# Substitutions in a nanobody against a Clostridium DUF3892 protein

The target is a DUF3892 domain-containing protein from Clostridium.

Target sequence: MKNVYDYGIYAVRYDGNDKNNLIQSTKVCFIKDNNVSMPVEFSRDFLIADIEDGNKYYTMYKNNNKWERREIVSIEYIKGNPYVKIRLDGIEGDDLGELPNY

Starting nanobody (the binder), numbered sequentially along the chain: QVQLVETGGGLVQTGGSLRLSCKASGRIFLIFVIGWFRQAPGKERDFVAKITQNDGSTTYADSVKGRFTISRDNASNMVYLLMNNLKPEDTAVYYCAASPFDSEGQYEEKDYDYWGQGTQVTVSS

All structures and binding outcomes here are predictions from computer models, not measurements.

## Candidate 1: F32A, F101E, D113T, Y114Q

In the binder's CDR1, Phe32 rests on target Met38. In CDR3, Phe101 lies against target Tyr5, Lys32, Asn35, Val36 and Ser37, and Tyr114 touches target Asn3. Binder Asp113 hydrogen-bonds to the target's Asn3 and Tyr5 and forms a salt bridge with its Lys32.

After these substitutions, the binder is predicted to hold the target more loosely than the starting design, which remains the running best. No reliable bound arrangement emerges. Lost aromatic surface and a lost charge are both plausible causes.

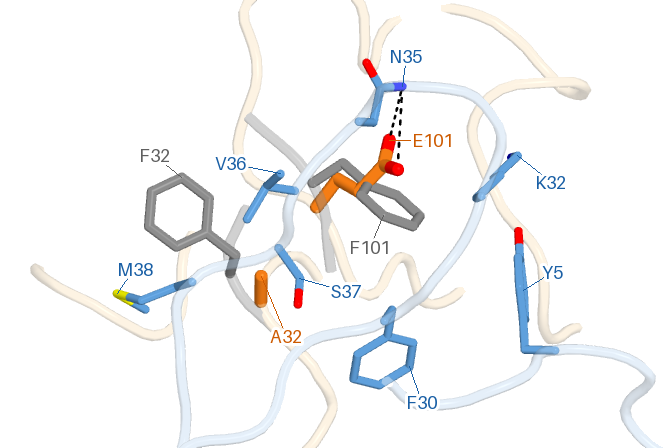
F101E and F32A near target Tyr5, Lys32 and Met38, with old side chains gray, new ones orange and target residues blue. Only one of the repeated predictions is pictured each time, with dashes for its possible hydrogen bonds; a bond that most other predictions lack is treated as absent in the text.

## Candidate 2: R27T

Binder Arg27, in CDR1, hydrogen-bonds to target Tyr7 and pairs with Asp50 on a target helix.

R27T likely makes a looser binder in the model and is dropped. The complex cannot be placed with confidence, perhaps because threonine is short and uncharged.

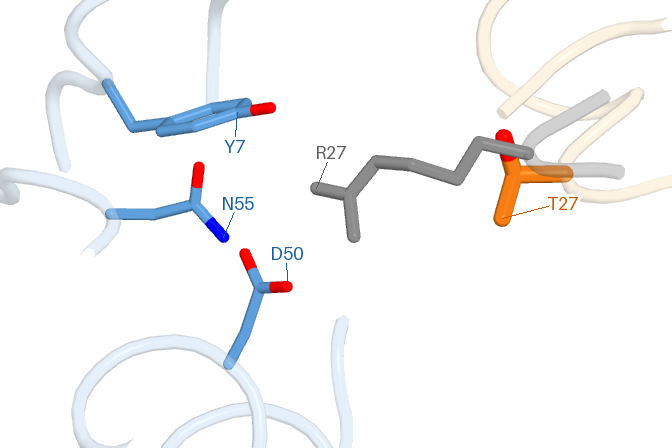
R27T beside target Tyr7, Asp50 and Asn55.

## Candidate 3: R27M

Methionine now replaces the same arginine, the partner of target Tyr7 and Asp50.

The variant's predicted grip is looser than before, so Arg27 stays. Again the binding mode is uncertain. Methionine keeps much of arginine's reach, which suggests that the charged, hydrogen-bonding tip is what matters.

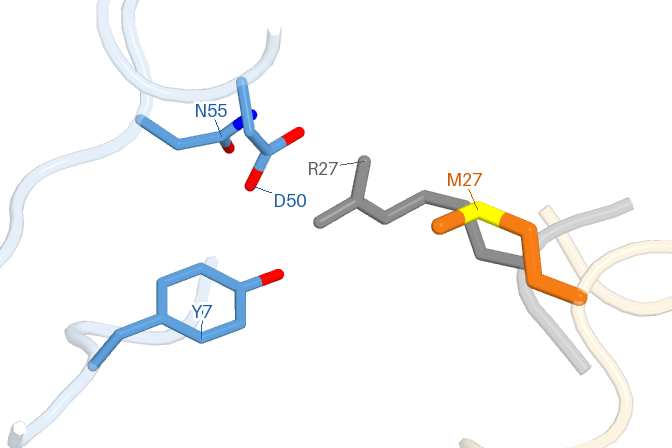
R27M with target Tyr7, Asp50 and Asn55.

## Candidate 4: I34V, S103R

Binder Ile34, in CDR1, has no lasting contact with the target, while Ser103, in CDR3, grazes target Asn35.

The pair seems to enhance computed affinity, and both substitutions enter the running best. Val34 stays off the interface, whereas Arg103 settles against Asn35. A longer polar side chain may suit this loop residue, though neither change is tested alone.

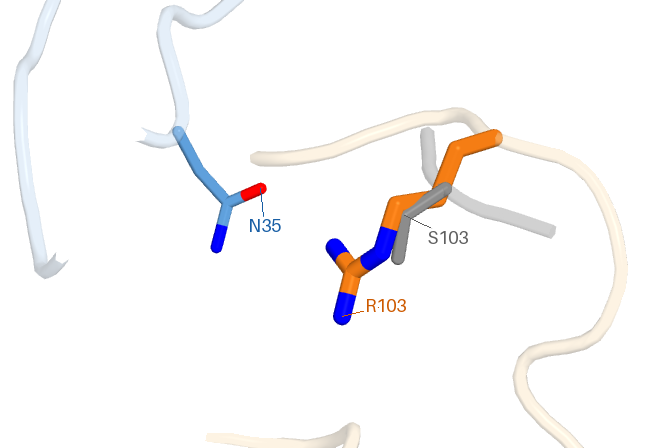
S103R next to target Asn35.

## Candidate 5: F32L, P100L, F101V, D113H

In the running best, Phe32 touches target Phe30 and Met38, and Pro100, in CDR3, leans on target Tyr5. Binder Phe101 spans target Tyr5 and the Lys32 to Ser37 loop, while Asp113 bonds to target Asn3, Tyr5 and Lys32.

After these substitutions, the binder is expected to hold on far more loosely than the running best, which stands. The model finds no convincing placement. Several CDR3 contact residues change at once, so their separate costs are unknown.

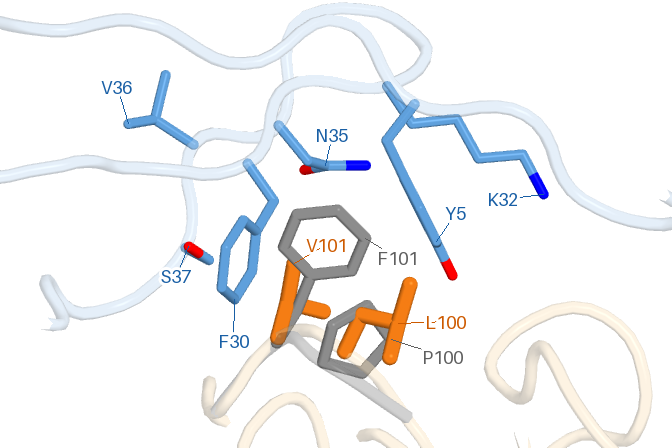
F101V and P100L, with the variant laid onto the earlier design's pose, near target Tyr5, Phe30 and Lys32.

## Candidate 6: F101N

Binder Phe101, which covers target Tyr5, Lys32, Asn35, Val36 and Ser37, now changes alone.

F101N likely makes a much looser binder by prediction and is discarded. No dependable complex is obtained. Although this patch has many polar groups, it appears to need a broad ring against it, which asparagine cannot supply.

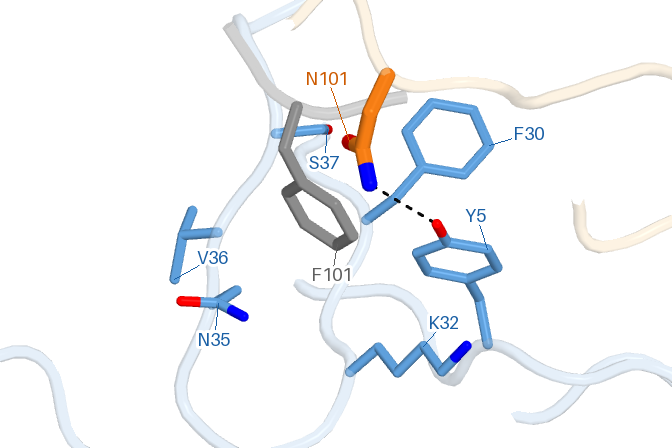
F101N with target Tyr5, Lys32, Asn35, Val36 and Ser37.

## Candidate 7: F29L, L30G, P100F, F101H

In CDR1, binder Phe29 nestles against target Phe30, Phe42 and Phe46, and Leu30 touches target Tyr5 and Phe30. Binder Pro100 and Phe101 also meet Tyr5, with Phe101 extending along the target's Lys32 loop.

This variant's modelled grip is far looser than before, and nothing is kept. Its position on the target is unresolved. Reshaping the nonpolar surfaces of both loops probably spoils their fit.

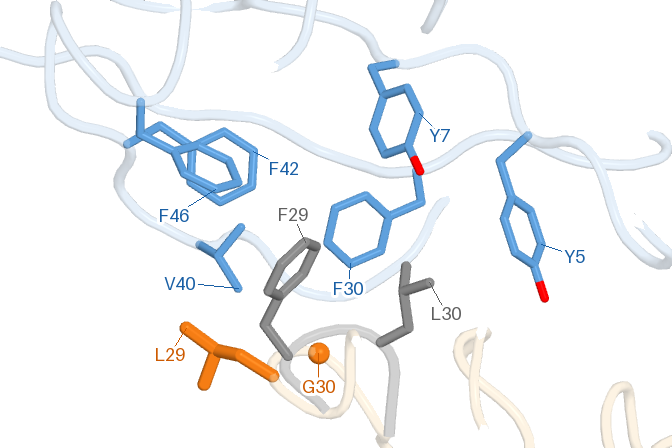
F29L and L30G, with the variant laid onto the earlier design's pose, near target Tyr5, Phe30, Phe42 and Phe46.

## Candidate 8: T52I, N54H, Y107R, Y114M

Binder Thr52 and Asn54 in CDR2, and Tyr107 in CDR3, make no regular contact with the target. Binder Tyr114 lies against target Asn3 and Tyr5.

The set seems to enhance predicted affinity and is carried into the running best. Ile52, His54 and Arg107 still lack steady contacts, Met114 only brushes Tyr5, and binder Asp113 loses its hydrogen bond to Tyr5. The contacts do not explain the gain, and no single substitution can be credited.

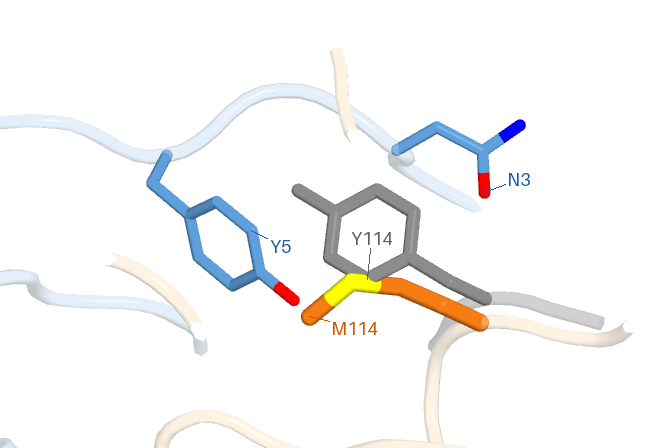
Y114M beside target Asn3 and Tyr5.

## Candidate 9: F29V

Binder Phe29 sits against the aromatic cluster of target Phe30, Phe42 and Phe46.

After F29V, the binder is predicted to hold on far more loosely than the running best, so Phe29 stays. Valine reaches Phe30 and Phe42 on the target's strands but misses Phe46 on the helix. Binder Pro100 picks up target Phe30 and Asp113 regains its bond to Tyr5, yet these apparently cannot offset an underfilled cluster.

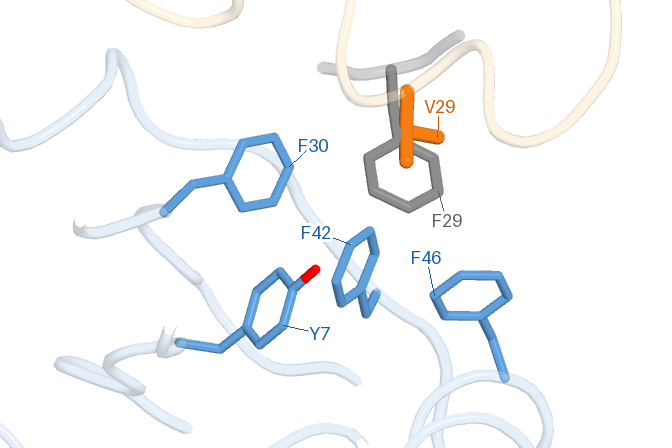
F29V among target Tyr7, Phe30, Phe42 and Phe46.

## Candidate 10: F29L, L30V

Both CDR1 residues shrink: Phe29, which meets the target's phenylalanine cluster, and Leu30, which meets target Tyr5 and Phe30.

The pair likely makes a looser binder in the model and is set aside. Leu29 has no stable contact, Val30 keeps only target Phe30, and binder Phe32 leaves target Met38. Binder Pro100 and Phe101 both gain contact with Phe30, which may partly compensate. Hydrophobicity alone seems insufficient without the right size and shape.

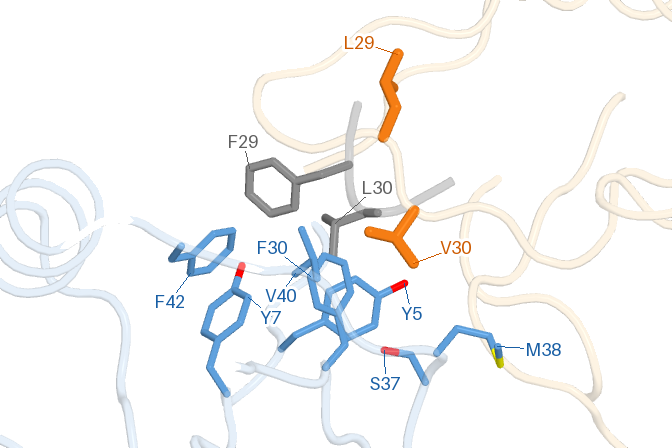
F29L and L30V near target Tyr5, Phe30 and Phe42.

## Candidate 11: L30I, P100V, F101Y, R103Y

Binder Leu30, Pro100 and Phe101 all touch target Tyr5. Leu30 also meets target Phe30, Phe101 follows the Lys32 loop, and binder Arg103 now only skims target Asn35.

The variant's computed grip is much looser than before, leaving the running best unchanged. No trustworthy pose results. Even the conservative-looking swaps add branching or a hydroxyl, which a close fit may not tolerate.

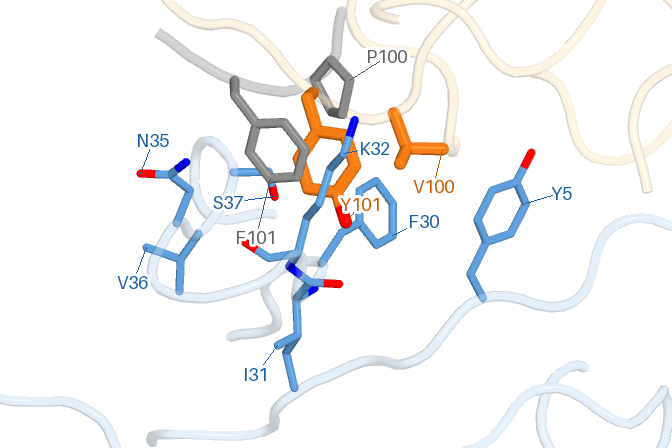
F101Y and P100V near target Tyr5, Phe30, Lys32 and Asn35.

## Candidate 12: F32D

Binder Phe32 rests on Met38, in a target loop.

F32D seems to enhance modelled affinity and joins the running best. Asp32 has only a faint contact with Met38, but binder His54 now lies against it. Binder Phe101 gains target Phe30, and Arg103 settles back onto target Asn35. Removing the ring may let these neighbors seat better, and whether the negative charge itself helps is unknown.

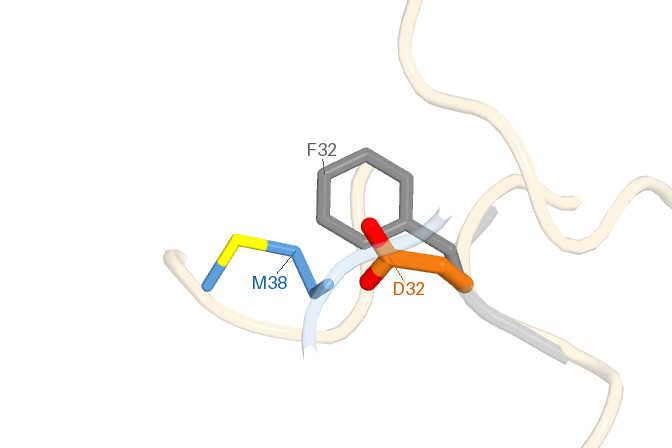
F32D beside target Met38.

## Candidate 13: D113L

Binder Asp113 makes a backbone hydrogen bond to target Asn3 and a salt bridge with target Lys32. At this stage it also touches and hydrogen-bonds to target Tyr5.

After D113L, the binder is expected to hold on far more loosely than the running best, so Asp113 stays. Leucine merely grazes Tyr5 and Lys32, and the polar bonds disappear. Since the two side chains are similar in shape, the missing carboxylate is the likely cause.

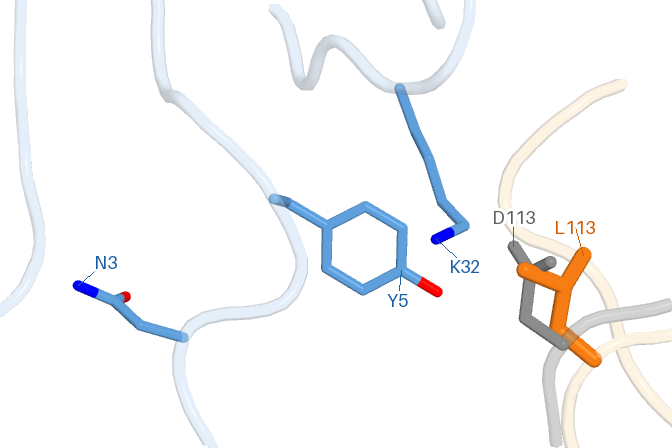
D113L with target Asn3, Tyr5 and Lys32.

## Candidate 14: R27S, F29L, L30F, F101Y

Binder Arg27 bonds to target Tyr7 and Asp50, Phe29 meets the phenylalanine cluster, and Leu30 touches target Tyr5 and Phe30. Binder Phe101 now covers target Phe30 and Ile31 alongside its earlier partners.

Together these likely make a far looser binder by prediction, and none is kept. The model cannot settle on a binding mode. Losing Arg27 is unfavorable in candidates 2 and 3, but its share here cannot be separated.

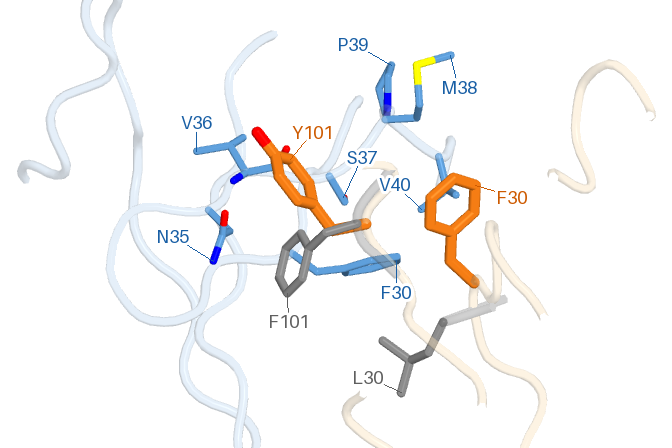
F101Y and L30F, with the variant laid onto the earlier design's pose, near target Phe30, Asn35, Ser37 and Met38.

## Candidate 15: L30F

Binder Leu30, against target Tyr5 and Phe30, now changes alone.

The L30F variant's predicted grip is far looser than before, so leucine is retained. The new ring touches target Tyr7, Val28, Cys29, Phe30, Val40 and Phe42, but not Tyr5. Binder Pro100 gains target Phe30 while Phe29 loses it, and Arg103 leaves target Asn35. The extra bulk probably displaces its neighbors, so wider contact need not mean a better fit.

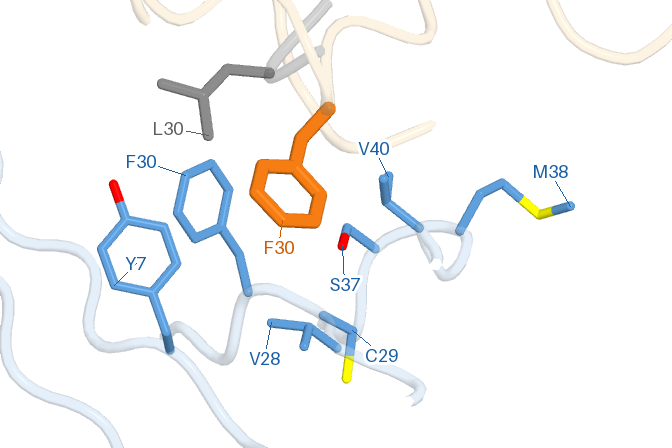
L30F near target Tyr7, Val28, Cys29, Phe30 and Val40.

## Candidate 16: P100V

Binder Pro100 leans on target Tyr5.

P100V seems to diminish computed affinity sharply and is dropped. Valine touches both Tyr5 and target Phe30. However, binder Phe101 loses Phe30, Arg103 loses target Asn35, and Asp113 no longer rests against Tyr5. Proline restricts the backbone and may hold CDR3 in the shape these contacts need.

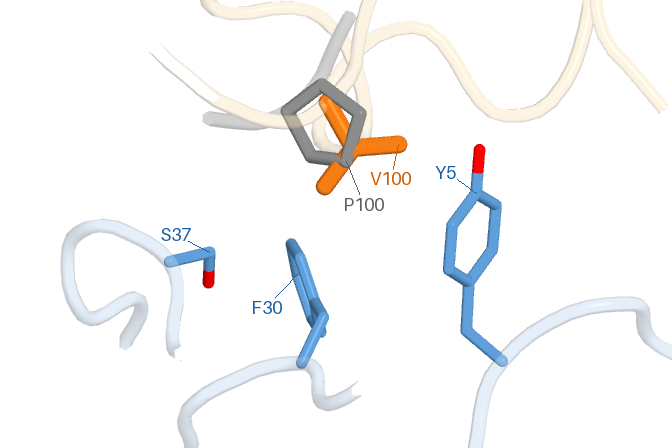
P100V with target Tyr5, Phe30 and Ser37.

## The resulting design

The overall best is candidate 12, carrying F32D, I34V, T52I, N54H, S103R, Y107R and Y114M. It is predicted to bind far better than the start, with moderate confidence in the modelled interface.

Final sequence: QVQLVETGGGLVQTGGSLRLSCKASGRIFLIDVVGWFRQAPGKERDFVAKIIQHDGSTTYADSVKGRFTISRDNASNMVYLLMNNLKPEDTAVYYCAASPFDREGQREEKDYDMWGQGTQVTVSS

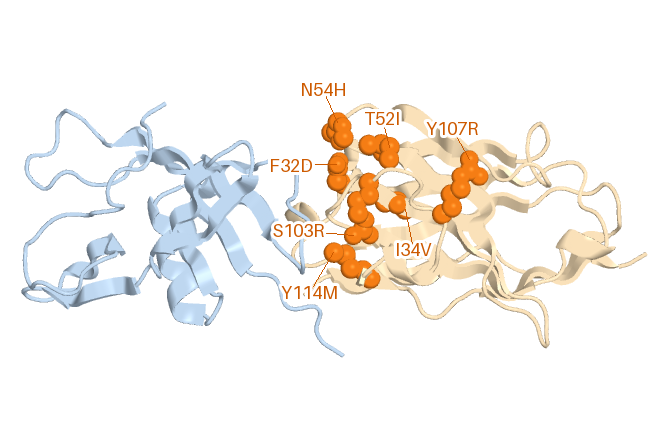
The whole final complex, with the target pale blue, the binder pale orange and side chains that differ from the start as orange spheres.

## What this target wants from a binder

The predictions favor a closely fitted nonpolar core. Binder position 29 suits phenylalanine against target Phe30, Phe42 and Phe46, and position 101 suits phenylalanine across target Tyr5, Phe30 and the Lys32 loop. Leucine at 30 and proline at 100 complete the fit around Tyr5.

They also favor two charged anchors: binder Arg27 for target Tyr7 and Asp50, and binder Asp113 for target Asn3, Tyr5 and Lys32.

The predicted gains come from the periphery. Aspartate is preferred to phenylalanine at binder position 32. Binder His54 on target Met38, Arg103 on Asn35 and Met114 on Tyr5 belong to favorable combinations, but their individual value is untested.

The models argue against neutralizing either anchor, shrinking the rings at binder positions 29 and 101, enlarging Leu30 or replacing Pro100, even when a substitution adds contacts of its own.